Mutating a nanobody against a bacterial molybdenum cofactor guanylyltransferase

The target was a bacterial protein annotated as a probable molybdenum cofactor guanylyltransferase, and the binder was a 122-residue nanobody. All structures and outcomes described here are computational predictions, not experimental measurements.

Target sequence: MRVSLQSLSRANNPSPQPSPLQEGERRNSCCKLTAVLLAGGESRRMGRDKATIIIRGKPLWEHQLEKLRTLEPEQLFVSARIDPSWRPGDVHFVADTAPSRGPLSGLAASIGRTTTSHLLALAVDMPWMSKTYLEFLCAQIESGCGVVPKIGDRAEPLAAIYPREANGDFRNVLTGADFSLQPLVRRLVDTEKLREISVTEEEQKLFWNVNELSDLTAL

Starting nanobody: QVQLQESGGGSVQAGGSLKLSCAASGRIFSDDVLGWFRQAPGQDREFVATIFGDDYPGYADSVKGRFTISRDNAKNTGYLQMNSLKPEDTAVYYCAAVIFPDWDTGESKEYWGQGTQVTVSS

Modelled complex:
């Protein structure tokens, strides 16, 4: 039994605990969310758009967008070099700047267009990332501070939540000489704009990347 | 419960071809990962190929361009076509699957076959 539920007057309230939607609504009222599906880059390994892989009767891009929609974001973006033909009309296109600096360009462009307190990023090529884990990340954010999962000594910046306040940091990296995401994430953690969340061994499969399946040792 | 059974192994001269099959006794969905691994005597098991979705393969550098992984979801069977075989391809080949029964949570289960011997003589 949670003390927070007992602190509310229980005399006239329904006995069932609030649903997860009620708890999510309470957290959403404190922090506002934009979500971006990172679909940038070329189809390097396969000669086809990874977003169009069919899973359970639907393309991967549709599955990934459905996951993001369950978070009820105020803005929903697709970031890519070229506007994908599959992009739904109610999802805004955010172009990477040329020349592309890999995922940094998509993140920087998206956070620059973010009007909410936070931006949640999800790579299209992480099909095993679950709705439940994304909801868990959303529950961890606070004003001015996002969350980044960490496996061992590596951050997972393409399945993370960034505060709007990180916009300047992303822009500074784009004007510099080093476009690496790991050092940028480290700086955001050091300046308290990100908090690290340790990924458990059981959770590591959530972060599998379809291009990196050849690196799996547990399969 | 899923069981995997490899077949199609055997002996072949260098430059030859073999096709391995991996029949599954339980349901494997299109979003499950199928893979092939191999183990030569005295060596660690090494990755060969994976397939995800309807046609999204990945290969180890040592077999890229020579091996082709595929699957037939209607037959619940995976395949590994091995062309231009070399003596260093000699190993026991294992089929493996990672099944995701609950997509919303990302829970997974792993299954391995018993292996099939492939021998490539020079």
């Amino acid at each position: 039994m949670r003390v927070s539920l007992q602190s509310l007057s229980r005399a006239n309230n329904p006995s069932p605990q609030p649903s997860p939607l009620q708890e999510g609504e309470r957290r959403n009222s404190c922090c506002k969310l934009t979500a971006v599906l990172l679909a940038g880059g070329e189809s390097r390994r396969m000669g086809r758009d990874k977003a169009t892989i069919i899973i359970r009767g639907k393309p991967l891009w549709e599955h990934q967008l459905e996951k993001l929609r369950t978070l009820e974001p105020e803005q929903l973006f697709v970031s890519a070099r070229i506007d994908p033909s599959w992009r739904p009309g109610d999802v805004h296109f955010v172009a990477d700047t040329a020349p592309s600096r890999g995922p940094l360009s998509g993140l920087a462009a998206s956070i620059g267009r973010t009007t909410t307190s936070h931006l949640l990023a999800l790579a299209v090529d992480m099909p095993w990332m679950s709705k439940t884990y994304l909801e868990f990340l959303c529950a961890q954010i606070e004003s001015g501070c996002g969350v980044v999962p960490k496996i061992g000594d590596r951050a997972e910046p393409l399945a993370a939540i960034y505060p709007r306040e990180a916009n300047g940091d992303f822009r500074n990296v784009l004007t510099g000489a080093d476009f690496s995401l790991q050092p940028l994430v480290r700086r955001l953690v050091d300046t308290e704009k990100l908090r690290e969340i340790s990924v458990t061994e059981e959770e590591q499969k959530l972060f599998w990347n379809v291009n990196e399946l050849s690196d799996l040792t547990a399969l | 419960q899923v069981q995997l059974q490899e077949s199609g192994g055997g002996s072949v001269q260098a430059g030859g071809s073999l096709k391995l099959s991996c029949a599954a006794s339980g349901r494997i969905f299109s979003d499950d990962v199928l893979g092939w691994f191999r183990q030569a005597p005295g060596q660690d098991r090494e990755f060969v190929a994976t397939i995800f979705g309807d046609d999204y393969p990945g290969y180890a550098d040592s077999v890229k361009g020579r091996f082709t992984i595929s699957r037939d979801n209607a037959k619940n069977t995976g395949y590994l076509q091995m062309n231009s075989l070399k003596p260093e391809d000699t190993a026991v080949y294992y089929c493996a699957a990672v099944i995701f029964p609950d997509w919303d949570t990302g829970e997974s289960k792993e299954y391995w076959g018993q292996g099939t011997q492939v021998t490539v003589s020079s």

Residues are numbered sequentially along each chain, without an antibody numbering scheme. The site combined loops, including those bearing Ile53 to Arg56 and Pro127 to Ser130, with the target's C-terminal stretch from Lys205 to Leu219. It offered hydrophobic side chains such as Ile55, Trp128, Trp208 and Leu213, alongside the positive charges of Arg56 and Lys205.

The starting nanobody met this surface with all three CDR loops and part of its framework. Its Phe52 and Trp103 lay against the target's Ile55, Pro127 and Trp128, while its Asp31 and Glu110 formed salt bridges with Arg56 and Lys205, respectively. Each round mutated the best design so far, called the template, and was judged against it.

1. D104E, in CDR3, ranked level with the template. The binder's Asp104 had hydrogen-bonded to the target's Thr132 through its backbone. Glutamate kept those bonds and, being longer, also lay against the target's Lys131 and formed a salt bridge with it. The new charge pair brought no advantage, perhaps because such pairs are worth little when exposed to water. Asp104 stayed.

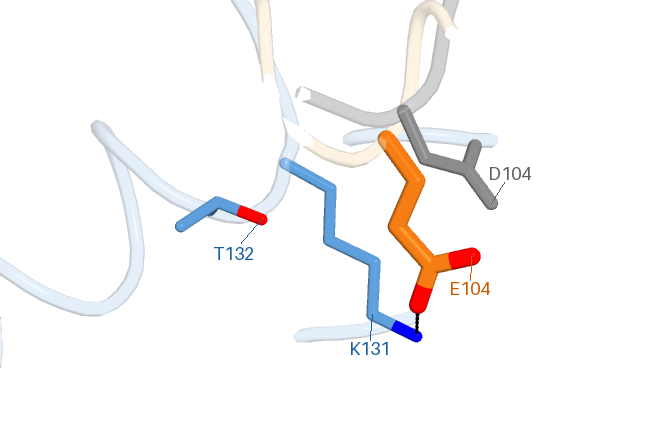
D104E beside the target's Lys131 and Thr132, with the old side chain in gray, the new one in orange and target residues in blue. Only one of the repeated predictions is pictured each time, with dashes for its possible hydrogen bonds; the discussion ignores those that don't recur across predictions.

2. F100L, T105D and G106A, all in CDR3, together ranked lower. The binder's Phe100 had rested on the target's Trp128 and made a backbone hydrogen bond to Arg56. Its Thr105 and Gly106 had only grazed the target near Ser130 and Leu206. The variant could not be placed reliably, so its contacts were unknown and no single mutation could be blamed. None was kept.

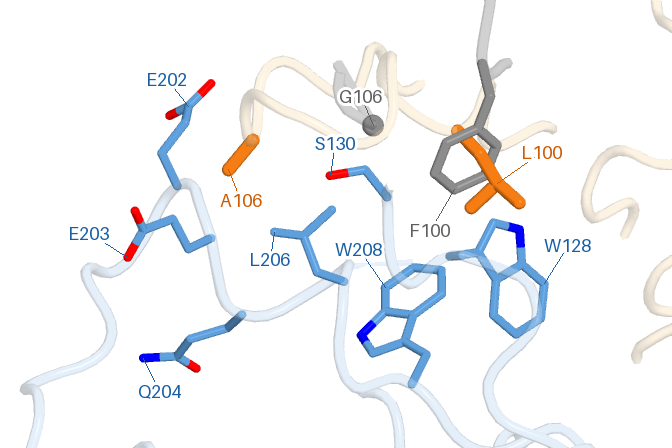
F100L and G106A, with the variant laid onto the earlier design's pose, near the target's Trp128, Ser130, Leu206 and Trp208.

3. The calculation favored D54E in CDR2 combined with I99V and E110D in CDR3. The shorter Asp110 preserved the salt bridge to the target's Lys205. Glu54 gave up the contact that Asp54 had made with the target's Ile54, and position 99 had no persistent contact before or after. Elsewhere, the binder's Phe29 settled against Arg56 and its Val33 against Trp208, while its Tyr56 lost a hydrogen bond to Asn211. The gain may have come from this indirect repacking, but could not be assigned to one mutation. All three entered the template.

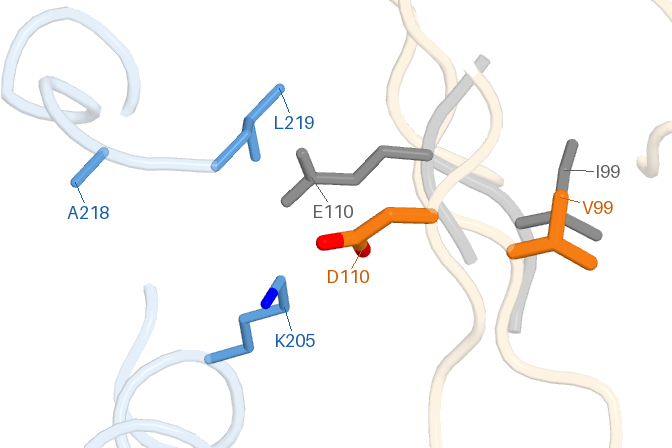
E110D and I99V, shown with the target's Lys205, Ala218 and Leu219.

4. L34I, P57T and V98F, one in each CDR, were disfavored as a set. The binder's Val98 had fitted against the target's Lys205, Trp208 and Leu219, whereas the larger Phe98 retained only Trp208. Position 34 stayed clear of the target, and Thr57 lost the proline's faint contact with Arg45. The nanobody shifted, and its Phe29 and Asp31 lost their packing on Arg56 and Ile55, respectively. The added bulk at 98 may have displaced it, although the other mutations could have contributed. The template was unchanged.

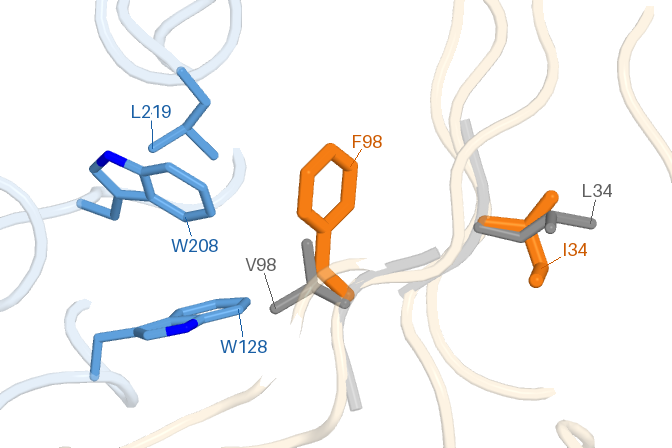
V98F and L34I, with the old binder laid onto the new pose, near the target's Trp128, Trp208 and Leu219.

5. With V98F, F100L and S108T in CDR3, the design ranked lower and was dropped. In the template, Val98 and Phe100 together covered the target's Trp128, Lys205, Trp208 and Leu219, while Ser108 just brushed Lys205. No dependable pose emerged for the variant. Enlarging one hydrophobic side chain while trimming its neighbor may have spoiled the loop's fit.

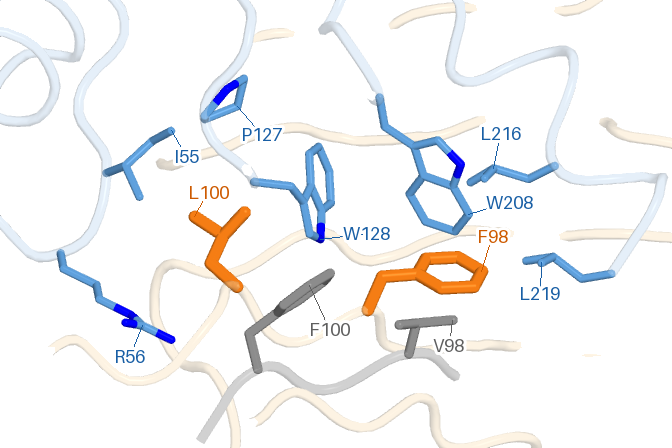
F100L and V98F among the target's Ile55, Arg56, Trp128, Trp208 and Leu219.

6. D32R in CDR1, T50I in CDR2 and G106M in CDR3 ranked far lower and were discarded. The binder's Asp32 had formed a salt bridge with the target's Arg56, so arginine would have put like charges together. Thr50, near the target's Leu213, and Gly106, near its Ser130, had made only glancing contacts, and both became bulkier. Repulsion and crowding were each plausible, but without a trustworthy pose neither could be confirmed.

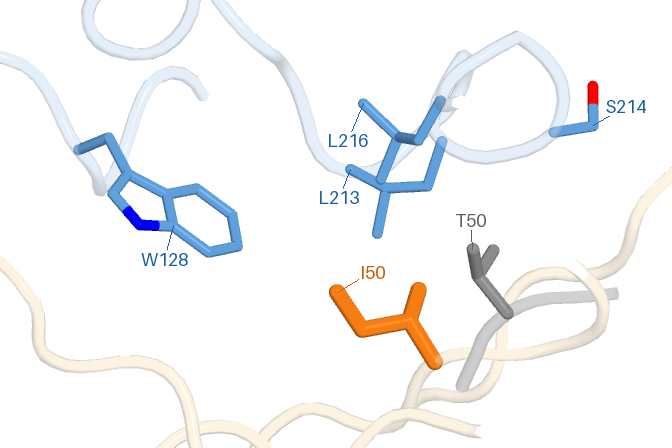
T50I near the target's Trp128, Leu213, Ser214 and Leu216.

7. V98F alone was strongly disfavored by the calculation, and valine stayed. The valine had nestled against the target's Lys205, Trp208 and Leu219, and with phenylalanine the nanobody found no convincing placement. This template apparently had too little room for a ring at 98, which may also have contributed to the losses in rounds 4 and 5.

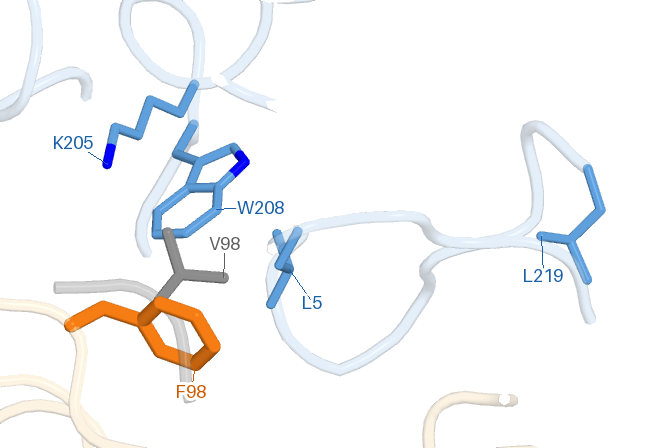
V98F with the target's Leu5, Lys205, Trp208 and Leu219.

8. G58Q in CDR2, with S108H and D110E in CDR3, left the ranking essentially unchanged. Where Gly58 had skimmed the target's Ser214, glutamine hydrogen-bonded to the backbone of Val210. His108 leaned more fully on Lys205 than serine had, and Glu110 kept the salt bridge to that lysine while adding contact with Leu219. However, the pose moved, separating the binder's Phe29 from Arg56 and its Val98 from Lys205. Gains and losses seemed to cancel, and the template was retained.

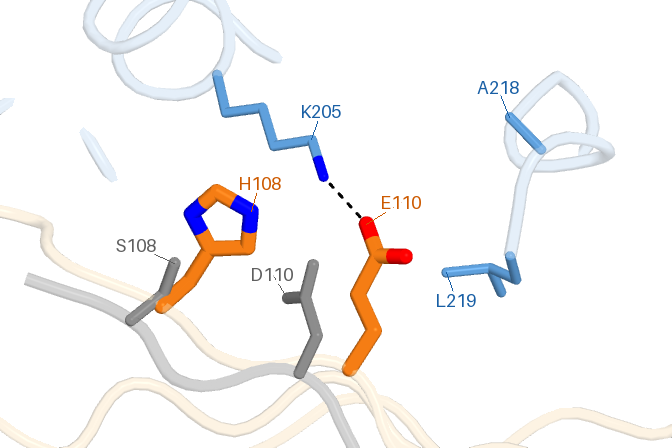
D110E and S108H beside the target's Lys205, Ala218 and Leu219.

9. F100L by itself ranked lower and was not adopted. The phenylalanine had lain against the target's Trp128 and Lys205, with its backbone bonded to Arg56. The leucine variant had no well-defined pose. In this template, the broad aromatic ring probably helped seat CDR3 in a way that leucine could not.

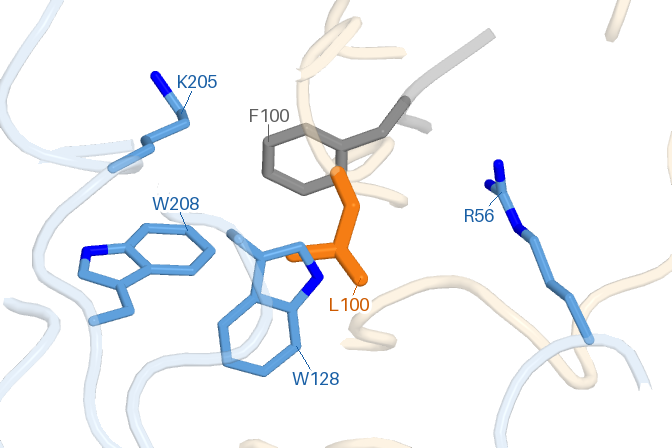
F100L, with the variant laid onto the earlier design's pose, near the target's Arg56, Trp128, Lys205 and Trp208.

10. The calculation disfavored D32Y in CDR1. Tyrosine gave up the aspartate's salt bridge with the target's Arg56 and found no lasting contact in exchange. The nanobody shifted, gaining some packing on Ile53, Leu213 and Thr217, but its Phe29 left Arg56, its Val33 left Trp208 and its Val98 left Lys205. Either the lost charge pair or the bulky ring could have unsettled this pose. Asp32 was kept.

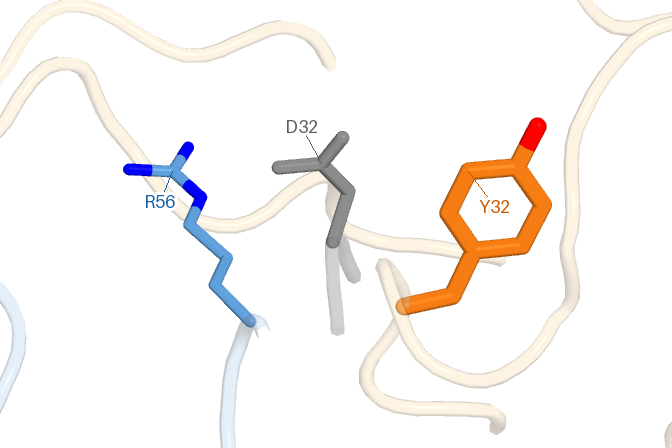
D32Y next to the target's Arg56.

11. G58L in CDR2, with F100L and P101L in CDR3, ranked higher. Leu58 reached the target's Asn211 and Leu213, where glycine had offered no side chain. Leu100 still lay on Trp128, though without the former Lys205 contact or the backbone bond to Arg56. Neither residue at 101 engaged the target consistently. The nanobody took up a shifted pose, in which its Ser30 hydrogen-bonded to the backbone of Arg56, its Val33 met Leu216 and its Phe47 met Leu213, while its Phe52 left Trp128.

Since F100L alone had ranked lower, the outcome depended on at least one of its companions. Leu58 may have supplied a new foothold, or removing the proline may have let CDR3 relax. All three were carried forward.

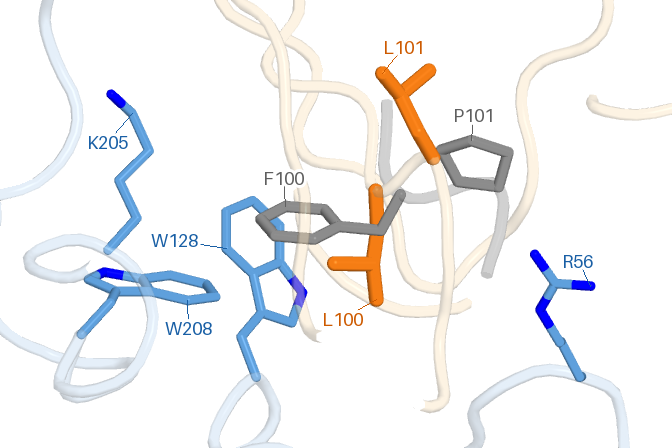
F100L and P101L near the target's Arg56, Trp128, Lys205 and Trp208.

12. D110W, in CDR3, ranked far below the template and was set aside. Tryptophan exchanged the salt bridge with the target's Lys205 for packing on Leu216. The binder's Val98 also lost Lys205, and its Tyr56 lost Arg48. Aspartate and glutamate had both sustained the bridge, so the position appeared to need a negative charge more than extra hydrophobic surface.

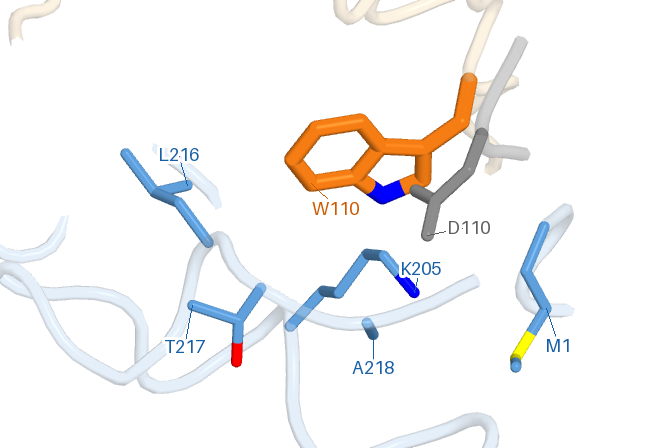
D110W with the target's Lys205, Leu216, Thr217 and Ala218.

13. V98F, made alone on the current template, was favored by the calculation. In this pose the valine had touched the target's Trp128 and Lys205, and phenylalanine lay against Leu216 instead. The binder's Phe37 gained Leu213 and its Ser108 gained Trp128, while Val33 lost Trp128 and Leu58 lost Leu213. The contrast with round 7 suggested that the mutations of round 11 had opened room for the ring beside a hydrophobic target residue. Phe98 joined the template.

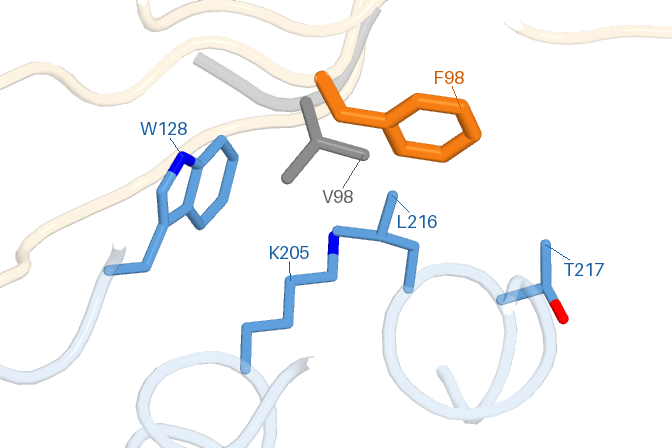
V98F among the target's Trp128, Lys205, Leu216 and Thr217.

14. D32S, in CDR1, ranked higher and was adopted. By this stage Asp32 no longer paired with the target's Arg56 and merely brushed Trp128, as did serine. The only other change was that the binder's Asp31 lost contact with Ile55, so the contacts did not explain the gain. Possibly a small neutral side chain was easier to accommodate than an unpaired charge.

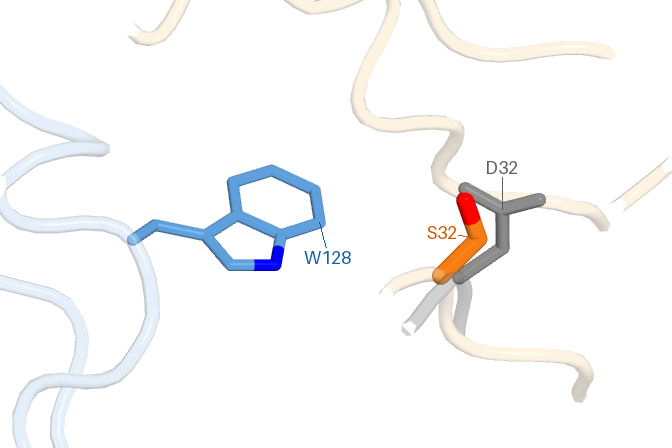
D32S beside the target's Trp128.

15. F29S, Y56F and F98V, one in each CDR, were heavily disfavored together. Ser29 kept only a trace of the phenylalanine's contact with the target's Arg56. Lacking the tyrosine hydroxyl, Phe56 lost the hydrogen bond to Asn211; it also left Arg48 and Val210, retaining Lys50 and Ile53. Val98 traded Leu216 and Thr217 for Leu5, Trp128, Lys205 and Trp208. The pose shifted, breaking the hydrogen bonds from the binder's Ser30 and Glu54 to the target backbone. Each mutation could have contributed, and none was kept.

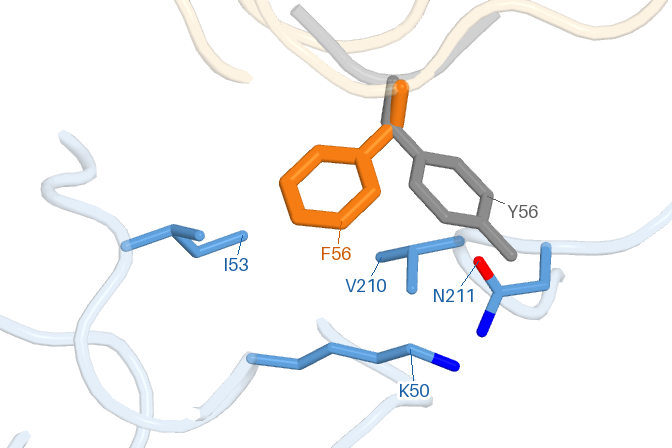
Y56F, with the old binder laid onto the new pose, near the target's Lys50, Ile53, Val210 and Asn211.

16. L100F, in CDR3, ranked far lower, and leucine stayed. Leu100 had rested on the target's Trp128, and phenylalanine extended that contact to Ile55 and Pro127. Despite this wider packing, CDR1 lost its hold: Phe29 and Ser30 came away from Arg56, and Asp31 lost its backbone hydrogen bond to Trp128. The ring that had suited the earlier template seemed to compete with CDR1 in this one.

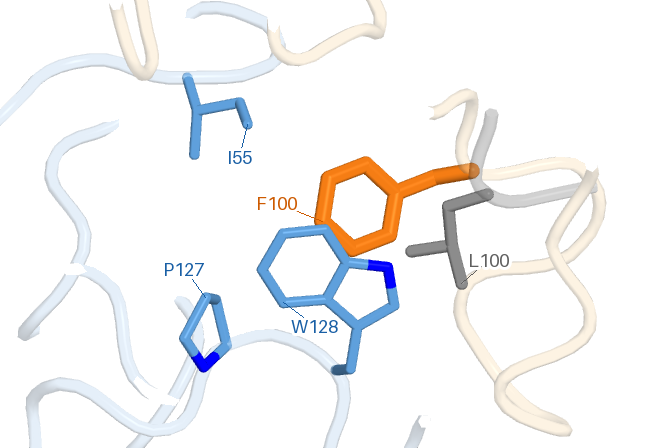
L100F against the target's Ile55, Pro127 and Trp128.

The best design was the template from round 14, carrying D32S, D54E, G58L, V98F, I99V, F100L, P101L and E110D. It ranked far higher than the starting nanobody, and its interface was predicted with confidence.

Final nanobody: QVQLQESGGGSVQAGGSLKLSCAASGRIFSDSVLGWFRQAPGQDREFVATIFGEDYPLYADSVKGRFTISRDNAKNTGYLQMNSLKPEDTAVYYCAAFVLLDWDTGESKDYWGQGTQVTVSS

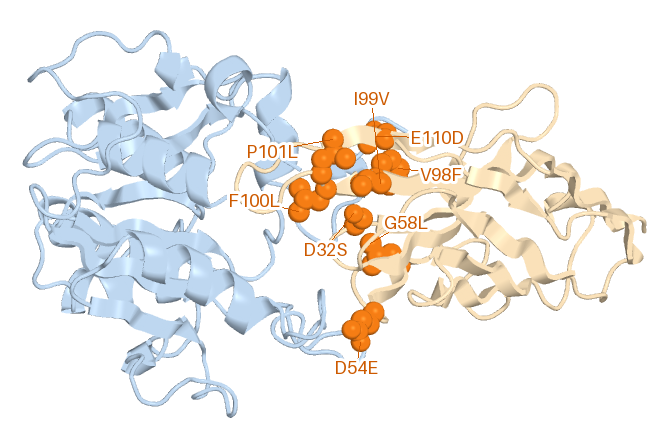
The whole final complex, with the target in pale blue, the binder in pale orange and side chains that differ from the start as orange spheres.

For this target, the predictions favored a hydrophobic center bordered by charge pairs and hydrogen bonds. The binder's aromatic Phe52 covered the target's Ile53, Ile55, Pro127, Trp208 and Val210, and its Leu100 sat on Trp128. Nonpolar side chains at binder positions 33, 37, 47 and 98 met the C-terminal stretch around Leu213 and Leu216, with Leu58 against Asn211. Around this center, the binder's Phe29, Ser30 and Asp31 held the target's Arg56, its Tyr56 hydrogen-bonded to Asn211, and its Trp103 lay against His63 and Lys67. The backbone at binder positions 104 and 105 bonded to the target's Ser130 to Thr132. Several of these residues, including Phe52 and Trp103, were never varied, so their importance was inferred from contacts alone.

The predictions also favored an acidic residue at binder position 110, facing the target's Lys205, and a small side chain at 32, neutral once it had no charged partner. They disfavored trading that Lys205 salt bridge for bulk, placing large residues at 32, and adding packing at the expense of CDR1's hold on Arg56. The preferred sizes at 98 and 100 depended on their surroundings: valine and phenylalanine, respectively, in the earlier pose, but phenylalanine and leucine once Leu58 and Leu101 were present.